Target, small ribosomal subunit protein uS8: MVRMNVLADALKCPARPCSKVIVRFLTVMMKHGYIGEFEIIDDHRAGKIVVNLNGRLNKCGVISPRFDVQLKDLEKWQSNLLPSRQFGFIVLTTSAGIMDHEEARRKHTGGKILGFFF

Starting binder, a nanobody (VHH): QVQLQESGGGLVQAGGSLRLSCAASERTSSLSIMGWFRQAPGREREFLAQIFISDGTTYYAESVKDRTTISRDNAKNTVYLEMNNLNADDTGIYFCAAWKRDDDESGKFKAYWGQGTQVTVSS

A model of the two together, with the target as the first chain:
Amino acid sequence: MVRMNVLADALKCPARPCSKVIVRFLTVMMKHGYIGEFEIIDDHRAGKIVVNLNGRLNKCGVISPRFDVQLKDLEKWQSNLLPSRQFGFIVLTTSAGIMDHEEARRKHTGGKILGFFF
Amino acid sequence: QVQLQESGGGLVQAGGSLRLSCAASERTSSLSIMGWFRQAPGREREFLAQIFISDGTTYYAESVKDRTTISRDNAKNTVYLEMNNLNADDTGIYFCAAWKRDDDESGKFKAYWGQGTQVTVSS
Repeated sequence: MVRMNVLADALKCPARPCSKVIVRFLTVMMKHGYIGEFEIIDDHRAGKIVVNLNGRLNKCGVISPRFDVQLKDLEKWQSNLLPSRQFGFIVLTTSAGIMDHEEARRKHTGGKILGFFF
Repeated sequence: QVQLQESGGGLVQAGGSLRLSCAASERTSSLSIMGWFRQAPGREREFLAQIFISDGTTYYAESVKDRTTISRDNAKNTVYLEMNNLNADDTGIYFCAAWKRDDDESGKFKAYWGQGTQVTVSS
């Protein structure tokens, strides 16, 4: 079992509902196969999240400040955050929810930068 | 390590304008993006404007785009925020922020914040 505190700290958001943001972020990562399944465990405090790591995840992070991401500028964001254009994902907070940059492009929506993984 | 210093805050009358400056401790050309945020009492920090340093591309929050301008002066390592037609809702602490690409293997950037400058809009 991988220590959840290290991953949660890397994904920690400055906003109060960090567990909700973290869960949505983890869902995007799992959807792309960068992590296995995860589970939320009630420990009578803030709760714990157990994540099954499958060896594909190299790095992730939730970032501040949350600058706006316009789709026309996506290549600039990819060059700043990702090792290459075809490796890794940028995660956005949009009016339609938290999603990766490929889904945001398909839905023709911009948003605020939330984080990345690769 | 980049240090950011805001200036130009203070008391402004409603309907007036503000011009804030953010001086960087190193050349702005070494940064990728700079921007301005604000925080009203009891609220979370709110994005206002950003500028890509390399090509000057700007973006503004919808709520302020019609009265706000972000600009840069690379010779002075400074980014500016001008905002017109101020009202009481513009009262808060205004922060400058920047990203610099981290040289480590992760390809990650580093984020820097200024200490903030208080702007108070009186009626």

The site on the target spans strand residues Lys59 and Ile63, a loop from Ser64 to Gln70, a helical stretch from Lys72 to Leu81, the following Leu82 and Pro83, and strand residues including Phe116 and Phe118. Both chains are numbered sequentially, without an antibody numbering scheme. Every structure and binding effect here is a model's prediction, presumably a reasonable guess, but never measured.

## Trial 1: Ile33

Q: The starting design is the first running best. What happens when I33R puts a long, charged side chain in its CDR1?

A: The variant ranks worse. The model cannot place the binder reliably with either isoleucine or arginine, so there are no contacts to explain the drop.

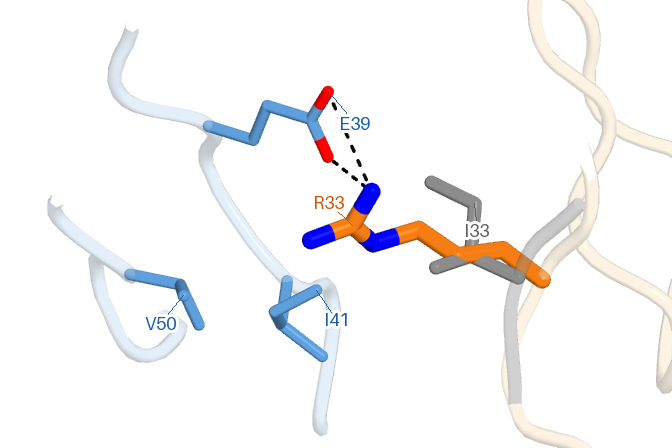
I33R near target Glu39, Ile41 and Val50, with the old side chain gray, the new one orange and target residues blue. Here and below, any dashes link polar atoms that lie close in one sampled model; the text goes by what most predictions agree on, which may be fewer bonds.

## Trial 2: Phe52

Q: How does F52I, trading an aromatic ring in CDR2 for a branched hydrocarbon, affect the design?

A: Computed binding goes down. Both residues are hydrophobic, so size or shape may matter, but with neither version docked convincingly this is only a guess.

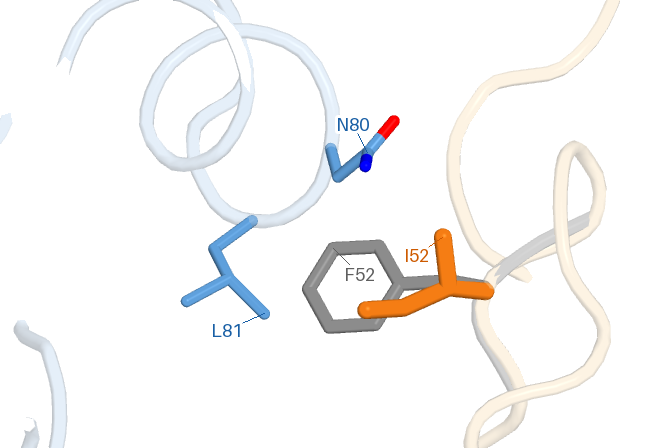
F52I with target Asn80 and Leu81.

## Trial 3: Arg101

Q: What follows when R101G removes a side chain from CDR3?

A: The predicted effect is negative. Glycine drops a positive charge and loosens the backbone, but the pose is uncertain before and after, leaving the cause unclear.

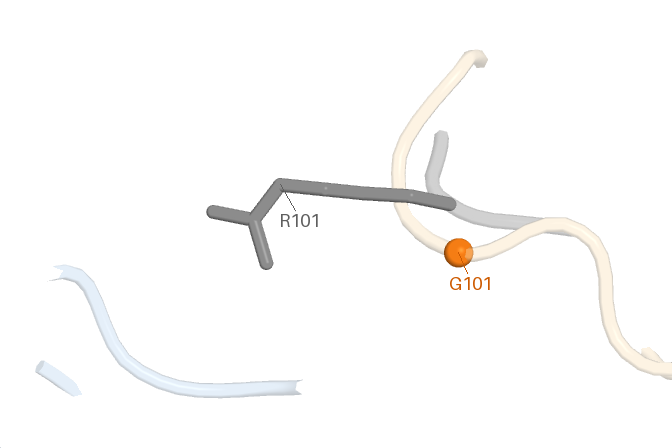
R101G, with no target residue close enough to be drawn.

## Trial 4: Lys108

Q: K108F replaces a charged CDR3 residue with an aromatic one. How does it fare?

A: The binder is less likely to bind, by the model. It still has no settled position on the target, so no particular contact can be blamed.

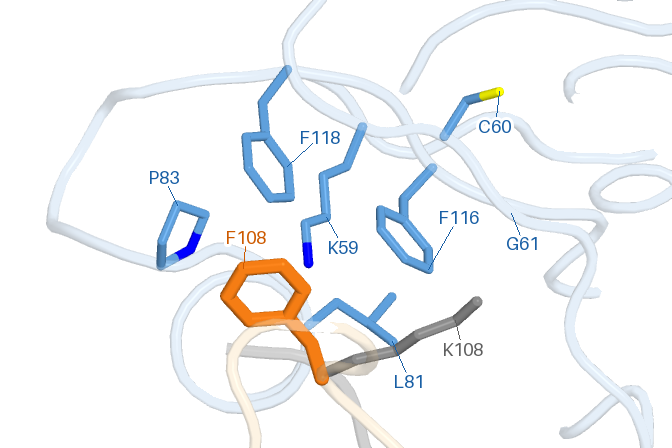
K108F with target residues including Lys59, Leu81, Pro83, Phe116 and Phe118.

## Trial 5: Asp104

Q: What does reversing a charge in CDR3 with D104R do?

A: It is predicted to strengthen binding, and the variant becomes the running best. The binder now takes up a defined pose, although Arg104 itself has no consistent partner on the target. The benefit may be indirect: breaking up the acidic run of Asp102, Asp103, Asp104 and Glu105 could change the loop's shape or its attraction to the target.

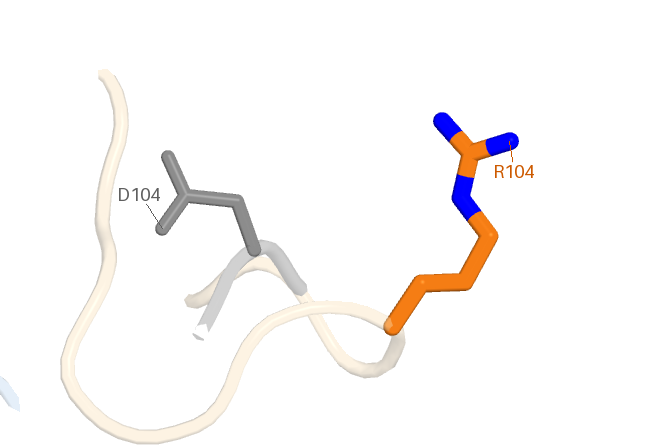
D104R, with no target residue near enough to appear.

## Trial 6: Gly107

Q: With Arg104 in place, what is the effect of G107T in CDR3?

A: The design ranks worse. Gly107 only grazes target Leu81 and Phe118, and with threonine the pose becomes uncertain. The loop may need a backbone conformation that glycine adopts more easily than a branched residue.

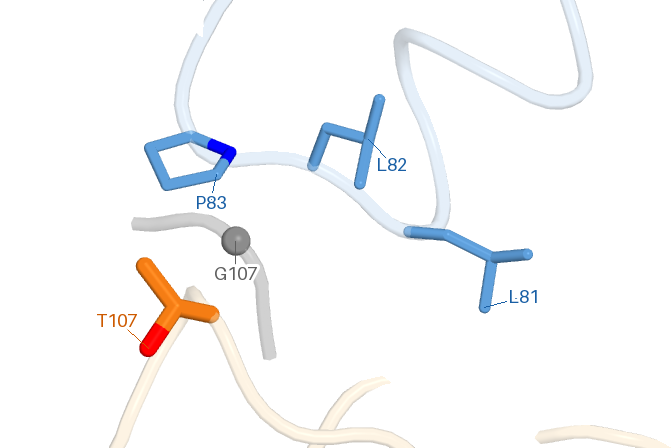
G107T with target Leu81, Leu82 and Pro83.

## Trial 7: Ala111

Q: How does the model respond to A111H, which adds a ring late in CDR3?

A: Computed binding falls sharply. Ala111 lightly brushes target Ser64 and Pro65, whereas the histidine variant cannot be placed reliably. The light contact probably reflects a narrow gap that fits a methyl group but not a ring.

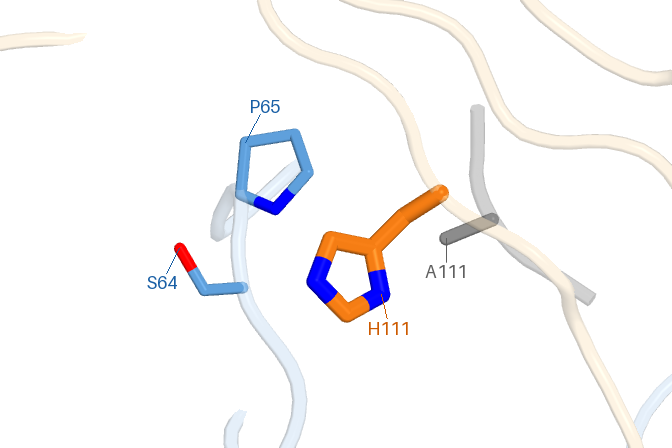
A111H with target Ser64 and Pro65.

## Trial 8: Gly107

Q: What happens when G107E introduces an acidic side chain into CDR3?

A: The predicted effect is negative. Glycine's faint contact with target Leu81 and Phe118 disappears, and glutamate finds no lasting partner. Since neutral threonine also ranks worse, the loss of glycine's compactness or flexibility is a likelier explanation than charge alone.

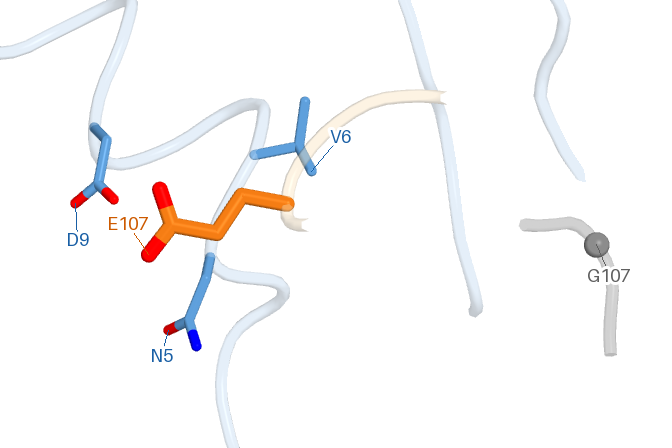
G107E with target Asn5, Val6 and Asp9.

## Trial 9: Gln50

Q: Q50H exchanges one polar CDR2 residue for another. What results?

A: The variant is far less likely to bind, by the model. Gln50 lies against target Phe67 and Asp68 and hydrogen-bonds to the Asp68 backbone. With histidine, the model loses confidence in the pose. Histidine can form hydrogen bonds too, but its rigid ring presumably cannot match the reach and angle of the glutamine amide.

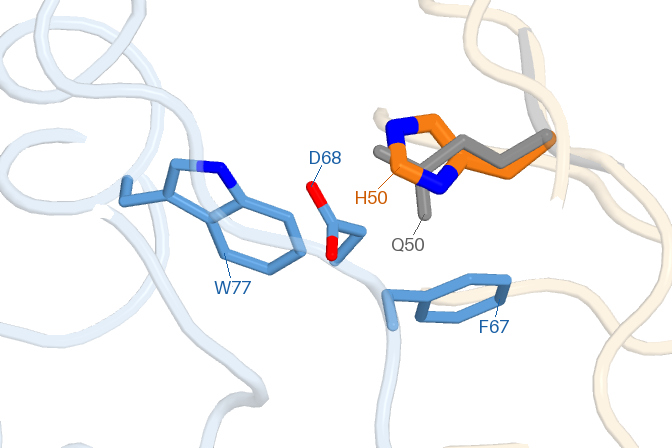
Q50H with target Phe67, Asp68 and Trp77.

## Trial 10: Trp99

Q: What comes of shrinking a large CDR3 aromatic with W99L?

A: Computed binding goes up, and Leu99 joins Arg104 in the running best. Tryptophan contacts target Ile63, Pro65, Phe67, Trp77, Leu81 and Ile113. Leucine keeps that hydrophobic cluster apart from Leu81 and Ile113, while binder Phe109 gains contact with target Asn80 and binder Ala111 settles against target Pro65. The smaller side chain may let the rest of the loop sit closer, outweighing its own lost contacts.

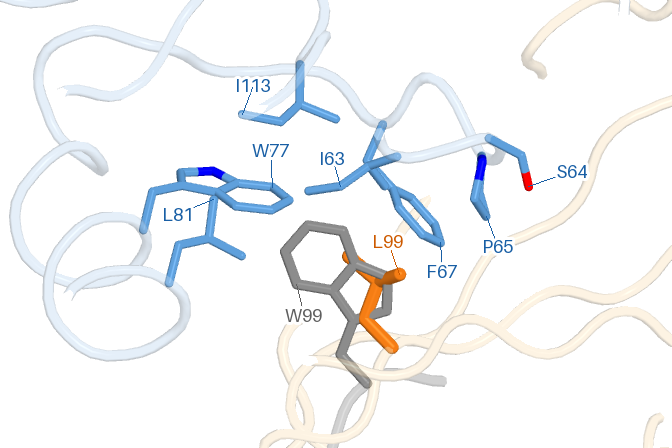
W99L with target residues including Ile63, Pro65, Phe67, Trp77 and Leu81.

## Trial 11: Ala98

Q: How does A98P, at the base of CDR3, compare with the running best?

A: It ranks far worse. Alanine just reaches target Phe67, and proline adds only glancing contacts with Ser64 and Pro65 as the pose shifts. Binder Phe37 loses its contact with target Arg66, and binder Gln50 no longer rests against Asp68. Binder Thr57 trades its hydrogen bond to target Lys76 for simple packing. Proline lacks a backbone NH and may distort the strand that launches the loop.

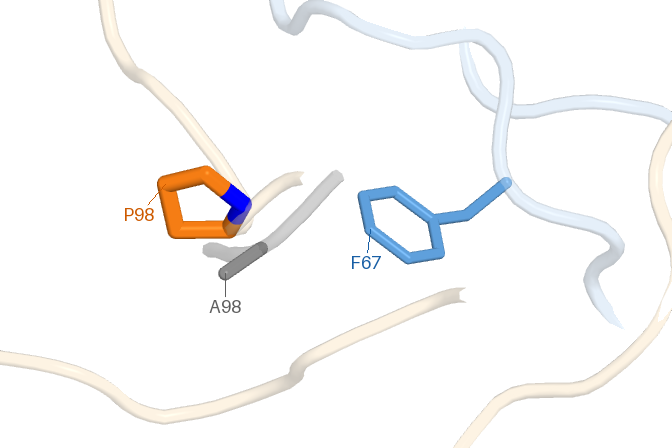
A98P with target Phe67.

## Trial 12: Gln50

Q: What does the nonpolar substitution Q50L do in CDR2?

A: It is predicted to weaken binding greatly, and the pose becomes unreliable. Leucine could in principle lie against target Phe67 as glutamine does, but its side chain cannot hydrogen-bond to the Asp68 backbone. Together with the histidine result, this suggests that the position needs a precisely placed polar group.

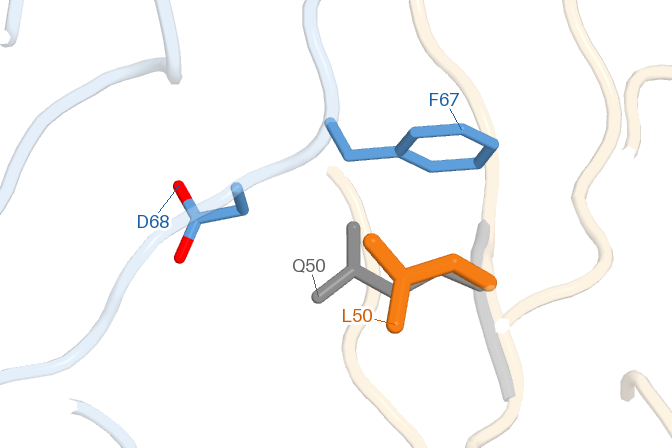
Q50L with target Phe67 and Asp68.

## Trial 13: Phe52

Q: F52E turns a CDR2 ring into a carboxylate. What is the outcome?

A: The design is less likely to bind, by the model. Phe52 rests against Asp73, Lys76 and Trp77 on the target helix, while glutamate gives up that packing and brings a negative charge close to Asp73. Binder Tyr59 gains contact with target Lys72 and a hydrogen bond to Asp73, but binder Ile33 loses target Trp77 and binder Thr57 loses its bond to Lys76. Repulsion probably contributes, though the earlier drop with isoleucine suggests that the ring itself matters.

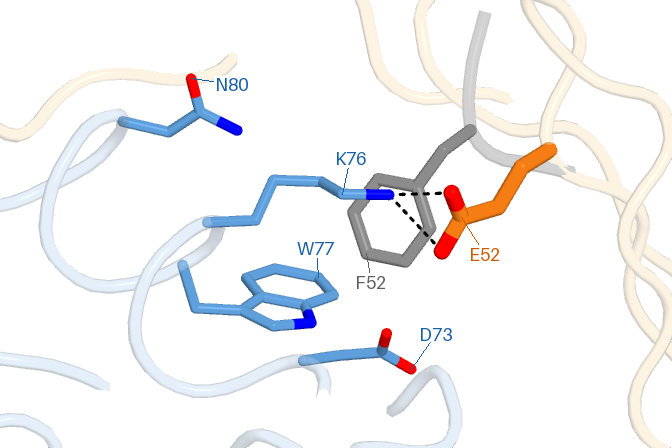
F52E with target Asp73, Lys76, Trp77 and Asn80.

## Trial 14: Gly35

Q: What happens when G35M adds a long hydrophobic side chain at the end of CDR1?

A: The predicted effect is strongly negative. Gly35 makes only slight contact with target Phe67, and methionine leaves the binder without a dependable pose. The absence of a side chain here probably leaves room for the target's ring.

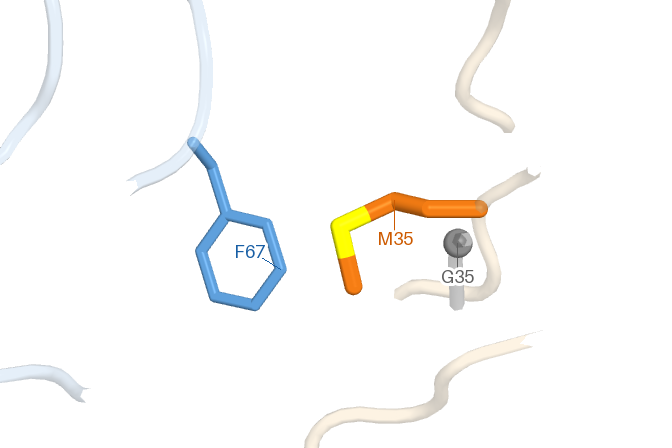
G35M with target Phe67.

## Trial 15: Asp102

Q: How does D102L, swapping an acid for a hydrophobic residue in CDR3, fare?

A: Computed binding rises greatly, and Leu102 is carried forward in the running best. Aspartate has no persistent contact, but leucine nestles against target Leu81, Leu82, Pro83 and Phe118, and its backbone hydrogen-bonds to that of Asn80. This nonpolar patch plausibly suits leucine because a carboxylate would have to shed water without finding a partner.

Other binder residues adjust as well. Arg104 now hydrogen-bonds to the backbone of target Ser79 and Leu82, and Ser32 gains contact with target Asn80 while Phe109 loses it.

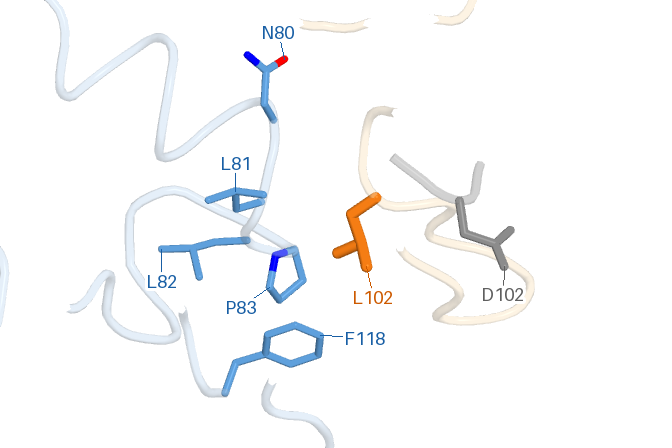
D102L with target Asn80, Leu81, Leu82, Pro83 and Phe118.

## Trial 16: Gly107

Q: What is the effect of stiffening CDR3 with G107P?

A: The variant ranks worse. In the running best, the Gly107 backbone hydrogen-bonds to target Lys59. Proline instead contacts target Pro83 and Phe118, while binder Leu102 loses both its backbone bond to Asn80 and its contact with Leu81. Binder Ser32 also parts from Asn80. As with threonine and glutamate, the loop seems to fit best with glycine's freedom.

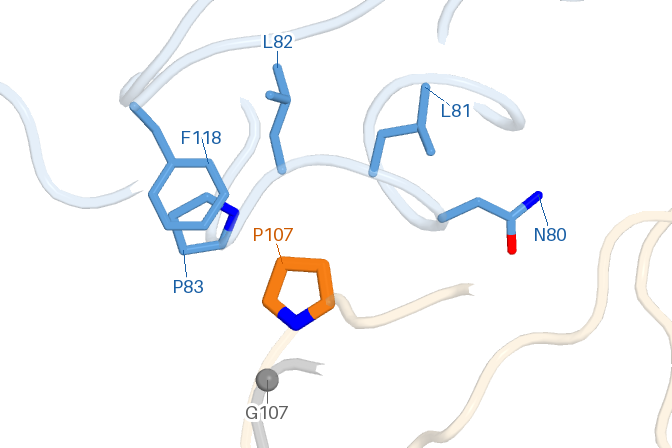
G107P with target Asn80, Leu81, Leu82, Pro83 and Phe118.

## Trial 17: Thr57

Q: What does removing a methyl group from CDR2 with T57S do?

A: Predicted binding is essentially unchanged, and the running best keeps threonine. Both residues hydrogen-bond to target Lys76, suggesting that the hydroxyl matters more than the methyl. Binder Phe47 gains contact with target Phe67 and binder Tyr59 gains a hydrogen bond to Gln70, without any clear benefit.

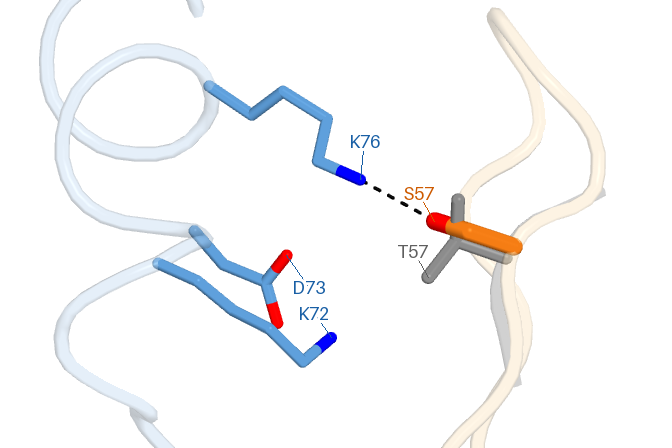
T57S with target Lys72, Asp73 and Lys76.

## Trial 18: Arg104

Q: How does shortening a CDR3 side chain with R104S affect the design?

A: It is predicted to weaken binding. Arg104 lies against target Pro83 and hydrogen-bonds to the backbone of Ser79, Leu82 and Pro83, whereas serine only skims Leu82 and Pro83. Binder Leu102 loses its backbone bond to Asn80 and its contact with Leu82, and binder Ser32 loses Asn80. Arginine's reach and multiple donors probably secure the loop at the end of the target helix.

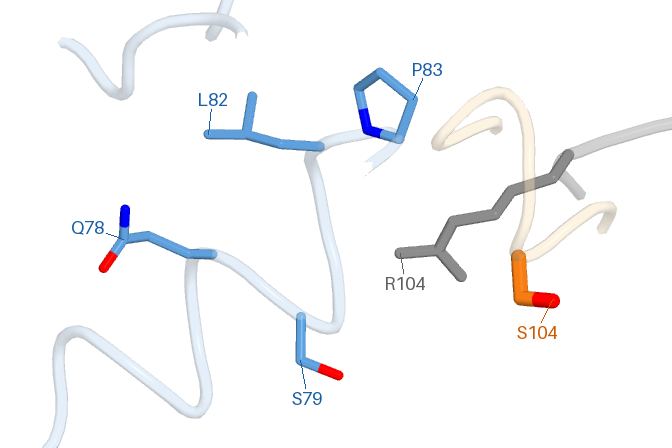
R104S with target Gln78, Ser79, Leu82 and Pro83.

## What the target favors

The best design overall carries D104R, W99L and D102L. It ranks far better than the start and has a confidently predicted interface.

Final sequence: QVQLQESGGGLVQAGGSLRLSCAASERTSSLSIMGWFRQAPGREREFLAQIFISDGTTYYAESVKDRTTISRDNAKNTVYLEMNNLNADDTGIYFCAALKRLDRESGKFKAYWGQGTQVTVSS

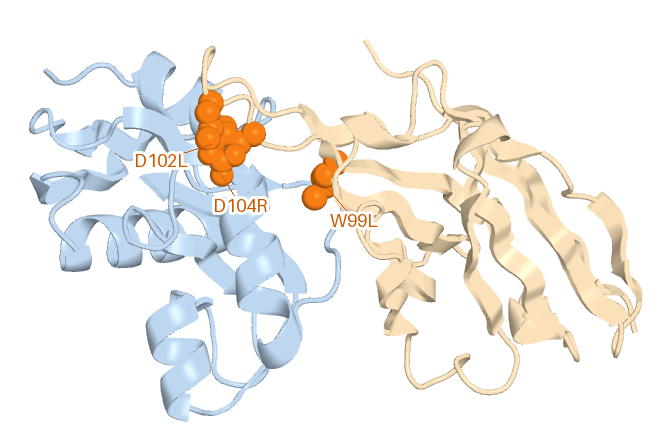
The whole final complex, with the target pale blue, the binder pale orange and the side chains that differ from the start as orange spheres.

The predictions favor hydrophobic side chains of moderate size on two target patches. Binder Leu99 meets Ile63, Pro65, Phe67 and Trp77, and binder Leu102 covers Leu81, Leu82, Pro83 and Phe118. Binder Phe52 supplies an aromatic face to the helix. Binder Ile33, Phe109 and framework residues Phe37, Phe47 and Trp113 add further packing, though their individual contributions in this pose are untested.

The favored polar groups often address the target's backbone: binder Gln50 bonds to Asp68, and binder Arg104 to Ser79, Leu82 and Pro83. Target Lys76 forms a salt bridge with binder Asp55 and accepts either threonine or serine as a partner at binder position 57.

Elsewhere, the predictions favor keeping the binder small, with glycine at 35 and 107 and alanine at 98 and 111. They argue against added bulk at those positions, proline at 98 or 107, histidine or leucine at 50, and acidic residues at 52, 102 or 104.